# Designing a minibinder for an ankyrin repeat protein

The target was an ankyrin repeat domain-containing protein from unclassified Candidatus Dependentiae, possibly a single domain of it.

Target sequence: MKKYFKLLTFLFFSILGESNLLGVHHAIFDAIKAGNLEFVRFLVSLNPSCIDEKDEKFFLPLQRACERVDLFTIAEFLLEKGSIITSSVLFACNKPIRELNETIGYYEKSPGVLDPESPDARIACDIKMTELRQKLISWQRLSSNVKYQLHQAGELDGYY

Starting binder: MKKFSKKERKERLKKAVKLLEESENYNFDEIVDFLIEFLRIFSDSKKLLRQILEIKRNSDKMSKEEKEEFKEDYQEVRKEFIELYKSLAKLQ

Computed backbone of the complex, before any changes:
Amino acid sequence: MKKYFKLLTFLFFSILGESNLLGVHHAIFDAIKAGNLEFVRFLVSLNPSCIDEKDEKFFLPLQRACERVDLFTIAEFLLEKGSIITSSVLFACNKPIRELNETIGYYEKSPGVLDPESPDARIACDIKMTELRQKLISWQRLSSNVKYQLHQAGELDGYY
Amino acid sequence: MKKFSKKERKERLKKAVKLLEESENYNFDEIVDFLIEFLRIFSDSKKLLRQILEIKRNSDKMSKEEKEEFKEDYQEVRKEFIELYKSLAKLQ
């Protein structure tokens, strides 16, 4: 079933190579920016060490995955695969948490939530609020895991 | 190693996507010929080109099952790289 898979993968990957997009960049960072979990999985399966390489700004893939709320599944995957954990990673995880709290606060004050004469707007807001709270719980669990791993490594110098 | 401008990278990715999409219904022989041309357009790797040419040269010795296995692997990888190339093109 998979006899030719590696050859064909290398073929299509080679045209992305250093001469096209990557120059001095790594493909995993492009896959993360695109939000493409399946390609992140694919790259990690080919070269597991790519999860610990830093981009030109010295950010880890996991740090880049923490830049947007919608990248949670990529961040979760990278953490599961053993991404290096630093205090900078923990700091990065707080960004989506802050953004979710701000967005939730906005919807708690939304006219759609407070306007009983617009039931469709109220229902849409309730659905959205449930989604946001679920995302917040997910990111909080991820951040707690990162914090736990830093504590085990003795790298939390007064930051929690 | 030749660097492409941002606009050139975007156009190359779009061209690669178009070619991969057009190949959706190719049979084994068409896929092999397509890969040879694709490599000539996008790659400087003589090693990869020789590997695909070897598959073409030995195609008469391949069983129907081996050709179907190649086609199945191609379609799986093709679908993955269409999505990746599209995503990267948007980032340019």

All structures and outcomes here were computed, and none was measured in the lab.

1. The first mutant combined R9M and L84Y. Binder R9 had only grazed target L21, while L84 lay against target F39. With both substitutions, the predicted complex was tighter, and this became the working design. M9 met target L16, and Y84 reached target F13 and D30 as well as F39. A nonpolar chain and a larger ring probably covered more hydrophobic surface, though neither was tested alone.

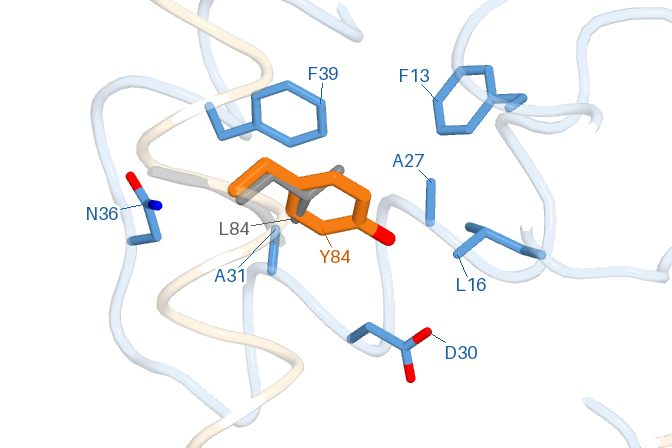
L84Y beside target F13, D30 and F39, with the old side chain gray, the new one orange and target residues blue. Here and below, any dashes link polar atoms that lie close in one sampled model; the text goes by what most predictions agree on, which may be fewer bonds.

2. Next came S43G, V77I and L88D. Binder S43 had hydrogen-bonded to target S14, V77 had touched target F5, L8 and F12, and L88 had touched target L16 and D30. In this mutant, the predicted hold was far weaker, and it was dropped. No reliable bound structure emerged, but glycine lacks serine's hydroxyl, and D88 may have put a negative charge beside target D30.

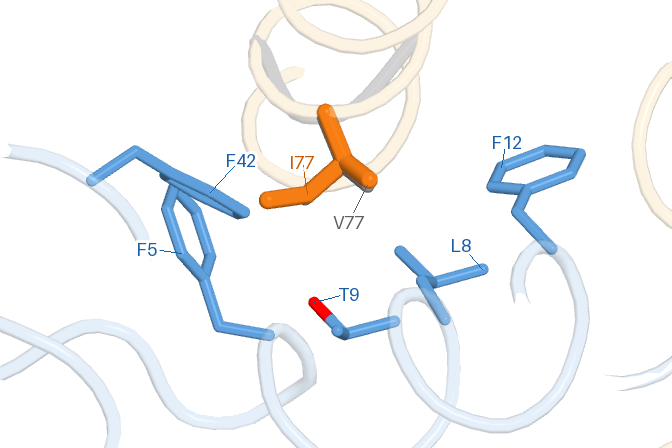
V77I overlaid on the earlier pose, near target F5, L8 and F12.

3. L20Y and L39A replaced leucines that rested on target F12 and L11, respectively. The binder was predicted to bind about equally well, so the working design stayed. Y20 kept the contact with target F12, while A39 hardly reached target L11. New contacts from binder R12, A16 and L35 may have offset the losses.

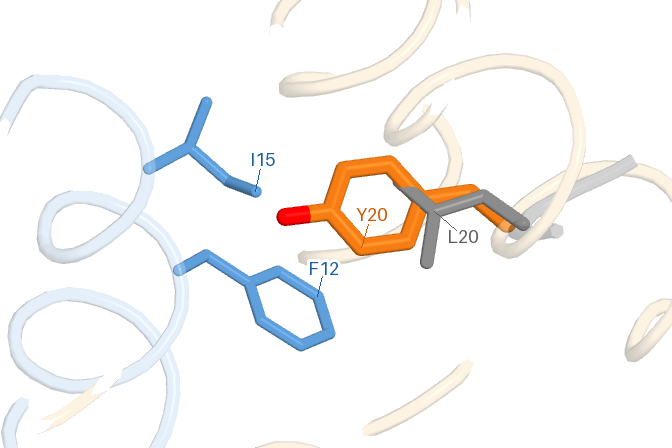
L20Y near target F12 and I15.

4. E76Y, V77I and S87T all lay in the binder's fourth helix. E76 had formed a salt bridge with target K2 and touched F5, V77 had met target F5, L8 and F12, and S87 had hydrogen-bonded to target N36. The set was expected to leave affinity intact and was not kept. Y76 and I77 both reached target F42, and T87 met target A34, apparently trading polar bonds for nonpolar contact at no net gain.

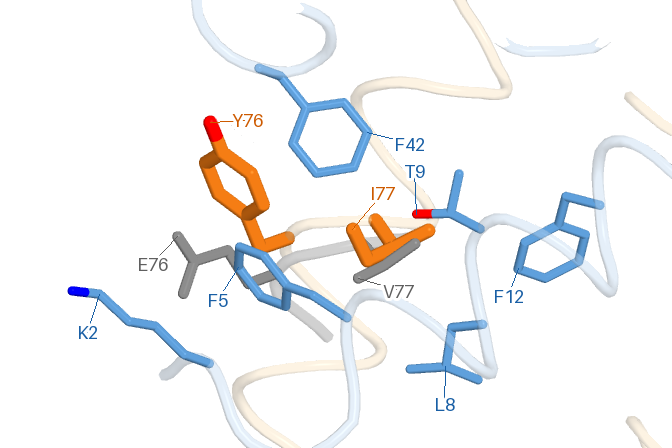
V77I and E76Y near target K2, F5, F12 and F42.

5. V77A, E80L and E83S changed the same helix. V77 had touched target F5, L8 and F12, E80 had lain on target F39 and F42, and E83 had brushed target N36. When these were introduced, the modelled complex was far tighter, making this the working design. A77 still met target F5 and F12, L80 covered target E38, F39 and F42, and S83 hydrogen-bonded to target N36 through side chain and backbone. Leucine plausibly suited the aromatic patch better than glutamate, and losing two acids may have eased repulsion from target E38. The individual contributions were not separated.

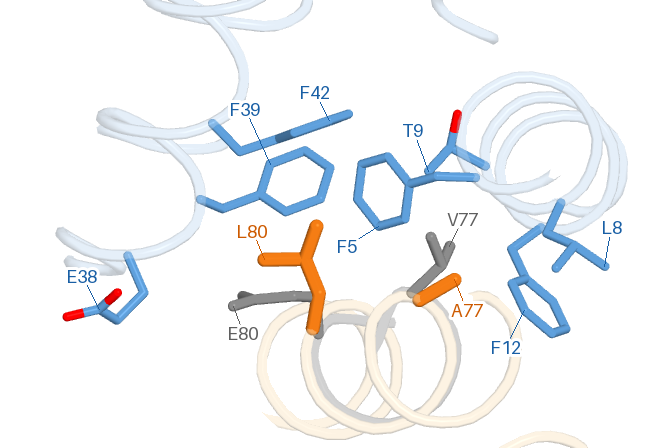
V77A and E80L near target F5, F12, E38, F39 and F42.

6. M1S, F42L and L91A each shrank a binder side chain. M1 had touched target G17 and E18, F42 target I15, and L91 target K33 and A34. The mutant's predicted grip was much weaker, and it was set aside. S1 only skimmed target S19, L42 kept target I15, and A91 kept only target K33. Binder F81 also lost target T9 and F39, suggesting a wider shift that no single substitution explained.

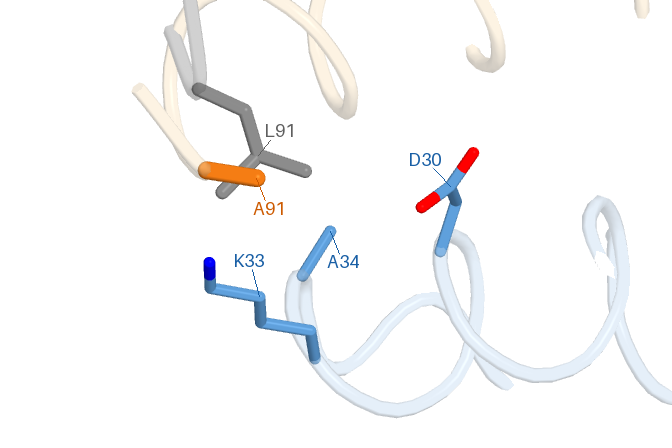
L91A near target D30, K33 and A34.

7. M1S and L91A, again at the contacts with target G17, E18, K33 and A34, were joined by K71R, where the lysine had no steady partner. The predictions had this binder binding about as well as the working design, which remained in place. S1 hydrogen-bonded to target E18, A91 touched target A34, and R71 stayed unengaged. The new bond may have made up for the smaller side chains.

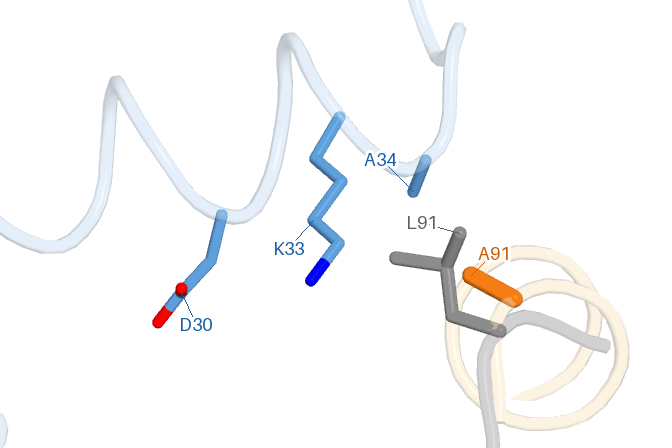
L91A beside target D30, K33 and A34.

8. R12Y, L13Q and A16E altered the binder's first helix. R12 had hydrogen-bonded to the backbone of target I15, while L13 and A16 lightly touched target L16 and I15, respectively. The trio was expected to lower affinity sharply and was discarded. The complex could not be modelled with confidence. Losing arginine's bond and placing polar groups beside greasy target residues were both possible causes.

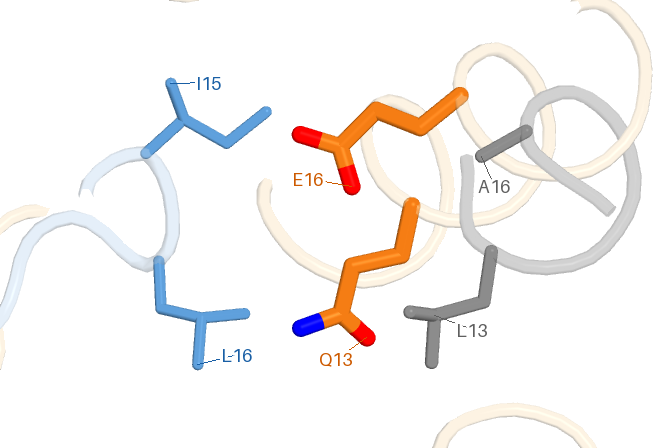
L13Q and A16E near target I15 and L16.

9. The next mutant carried M9V, D73I and L80D. M9 had touched target L16, D73 had hydrogen-bonded to the backbone of target K3, Y4 and F5, and L80 had covered target E38, F39 and F42. With these changes, the computed complex was far weaker, and the working design stood. V9 lost steady contact, I73 touched target M1, Y4 and F5 without hydrogen bonds, and D80 only brushed target N36 and F39. Polarity was probably mismatched twice, with a hydrocarbon facing backbone amides and an acid facing aromatic rings.

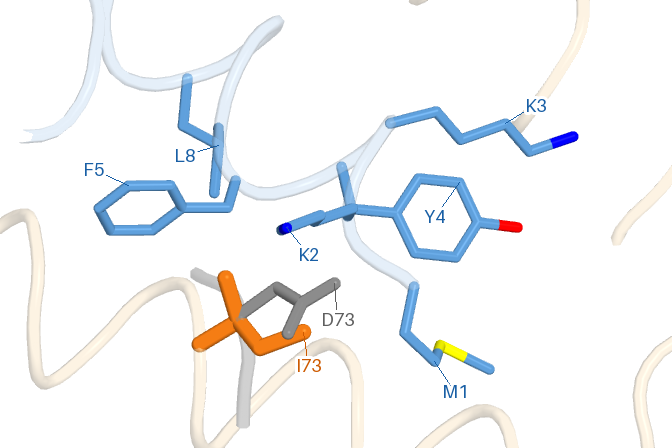
D73I near target K3, Y4 and F5.

10. M1S was paired with Q51E. Binder M1 had contacted target G17 and E18, and Q51 target L7. In this mutant, the modelled hold was far weaker, so it was not kept. S1 found no steady partner, and E51 still touched target L7. Binder S43, Y74 and F81 lost contacts with target S14, L8 and T9, respectively, but the local changes did not explain why.

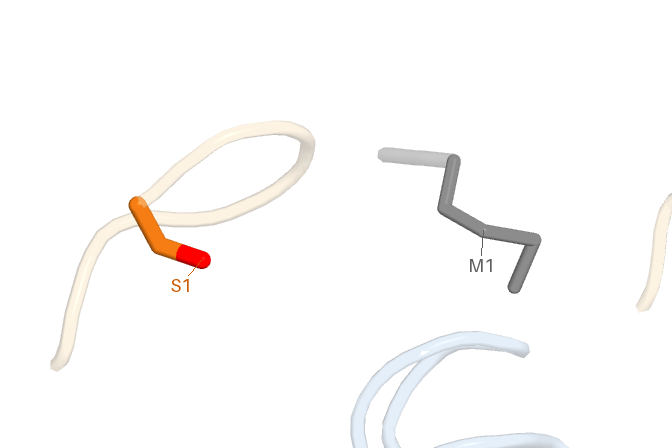
M1S with the old binder overlaid on the new pose, and no target residue close enough to draw.

11. K71R and L91A were tried as a pair. K71 had no steady partner, and L91 had rested on target K33 and A34. This binder was predicted to bind far worse and was dropped. R71 remained unengaged, A91 hardly reached target K33, and binder S43, Y74 and F81 lost the same contacts as in mutant 10. The pair had been tolerated alongside M1S in mutant 7, so a shifted pose may have mattered more than either side chain.

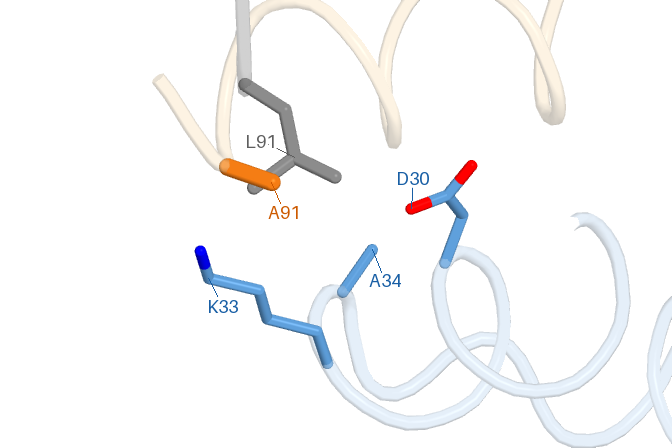
L91A with target D30, K33 and A34.

12. F70K, R78K and S83R followed. F70 had lain against target Y4, R78 had grazed target F12, and S83 had hydrogen-bonded to target N36. They were expected to cut affinity steeply and were not carried forward. There was no trustworthy bound model to inspect. Lysine may have been a poor substitute for ring-to-ring contact, and arginine too bulky for serine's place.

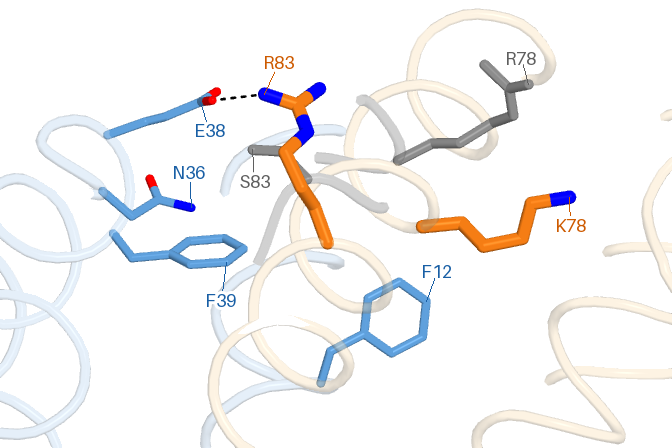
S83R and R78K near target F12, N36, E38 and F39.

13. K3R, Y85F and S87K came next. Binder K3 had skimmed target E18, and S87 had hydrogen-bonded to target N36. Y85 had touched target F12, I15 and L16 and hydrogen-bonded to the backbone of F12. With all three introduced, the predicted complex was much weaker, and the mutant was shelved. R3 met target E18 and K87 formed a salt bridge with target D30, while F85 lost target L16. The salt bridge apparently could not replace the hydrogen bonds lost at positions 85 and 87.

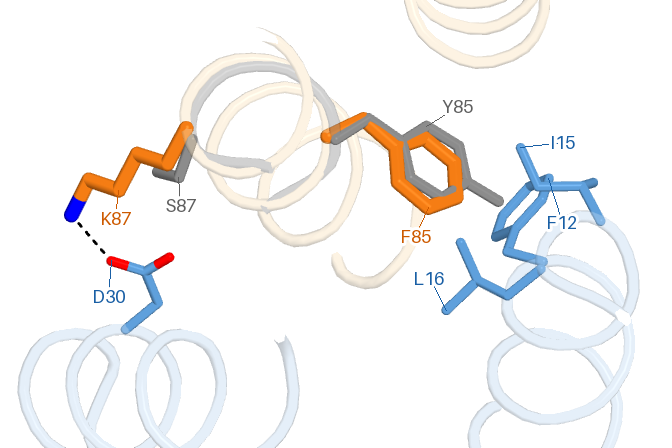
Y85F and S87K near target F12, I15, L16 and D30, with the old binder overlaid on the new pose.

14. This mutant combined F4L, F38W and L39Y. Binder F4 had brushed target I15 and G17, F38 had covered target L11, F12 and I15, and L39 had touched target L11. Its predicted hold was essentially unchanged, so the working design stayed. W38 kept the same partners, while L4 and Y39 had no steady ones, suggesting that those two positions contributed little.

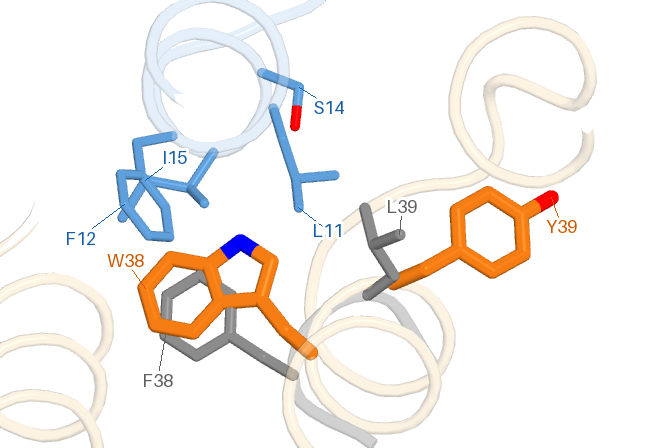
F38W and L39Y near target L11, F12 and I15.

15. F42L and Q51E replaced binder residues touching target I15 and L7, respectively. The mutant was predicted to bind about equally well and was not adopted. Both contacts survived, probably because leucine offered enough nonpolar surface and glutamate matched glutamine's shape. Neither substitution therefore seemed sufficient to explain mutant 6 or 10.

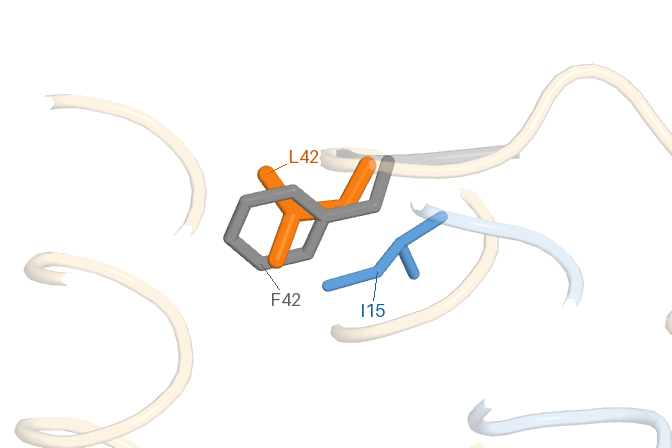
F42L beside target I15.

16. K3F, E69V and Y74L were made together. Binder K3 had grazed target E18, E69 had grazed target M1 through Y4, and Y74 had lain on target L8 and F12. The set was expected to reduce affinity greatly and was dropped. F3 had no steady partner, V69 met target Y4, and L74 kept tyrosine's partners. Binder M1, F38 and S43 lost contacts, hinting at a disturbed fit with no clear single cause.

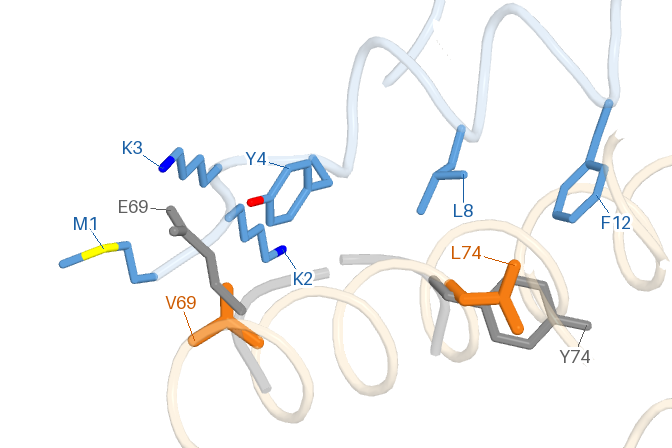
E69V and Y74L near target Y4, L8 and F12.

17. K2N, L48V and S87I were also combined. Binder K2 had shared a backbone hydrogen bond with target E18, L48 had touched target F10 and L11, and S87 had hydrogen-bonded to target N36. When they were introduced, the modelled complex was far weaker, and the mutant was not kept. N2 and I87 lacked steady contacts, and V48 reached only target L11. Shorter reach and lost hydrogen bonds probably added up.

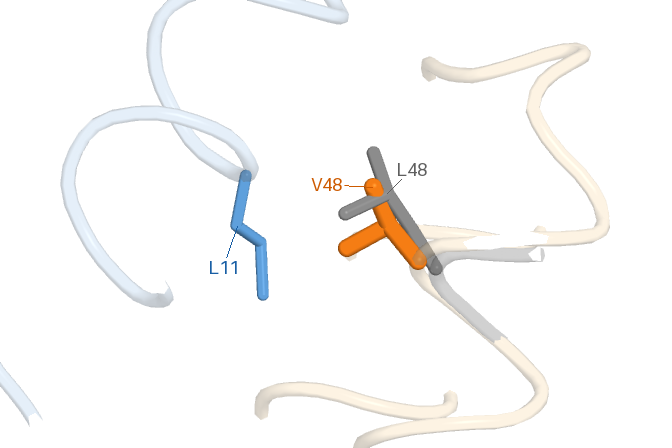
L48V near target L11, with the old binder overlaid on the new pose.

The best design was mutant 5, carrying R9M, V77A, E80L, E83S and L84Y. Its interface was confidently modelled, and it was predicted to bind far better than the start.

Final binder: MKKFSKKEMKERLKKAVKLLEESENYNFDEIVDFLIEFLRIFSDSKKLLRQILEIKRNSDKMSKEEKEEFKEDYQEARKLFISYYKSLAKLQ

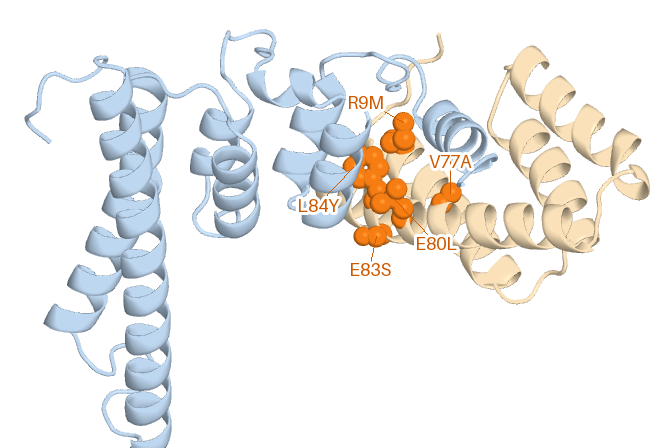
The final complex, with the target pale blue, the binder pale orange and side chains that differ from the start as orange spheres.

The predictions favored broad nonpolar coverage of the target helix bearing L8, L11, F12 and I15, supplied by binder L35, F38, L48, Y74, F81 and Y85, with F70 against target Y4. They also favored methionine at 9 beside target L16, and leucine at 80 and tyrosine at 84 over target F39, together with a small residue at 77.

Around that core, the favored polar anchors were binder D73 on the backbone of target K3 to F5, R12 on that of target I15, the Y85 hydroxyl on that of target F12, S43 on target S14, and S83 and S87 on target N36. Binder positions 20, 38 and 42 accepted other sizeable hydrophobic residues, and 39 tolerated both smaller and larger ones. Because substitutions came in groups, these preferences remained inferences. The predictions argued against acids at 16, 80 or 88, a lysine at 70, and stripping hydrogen-bonding groups from the polar anchors.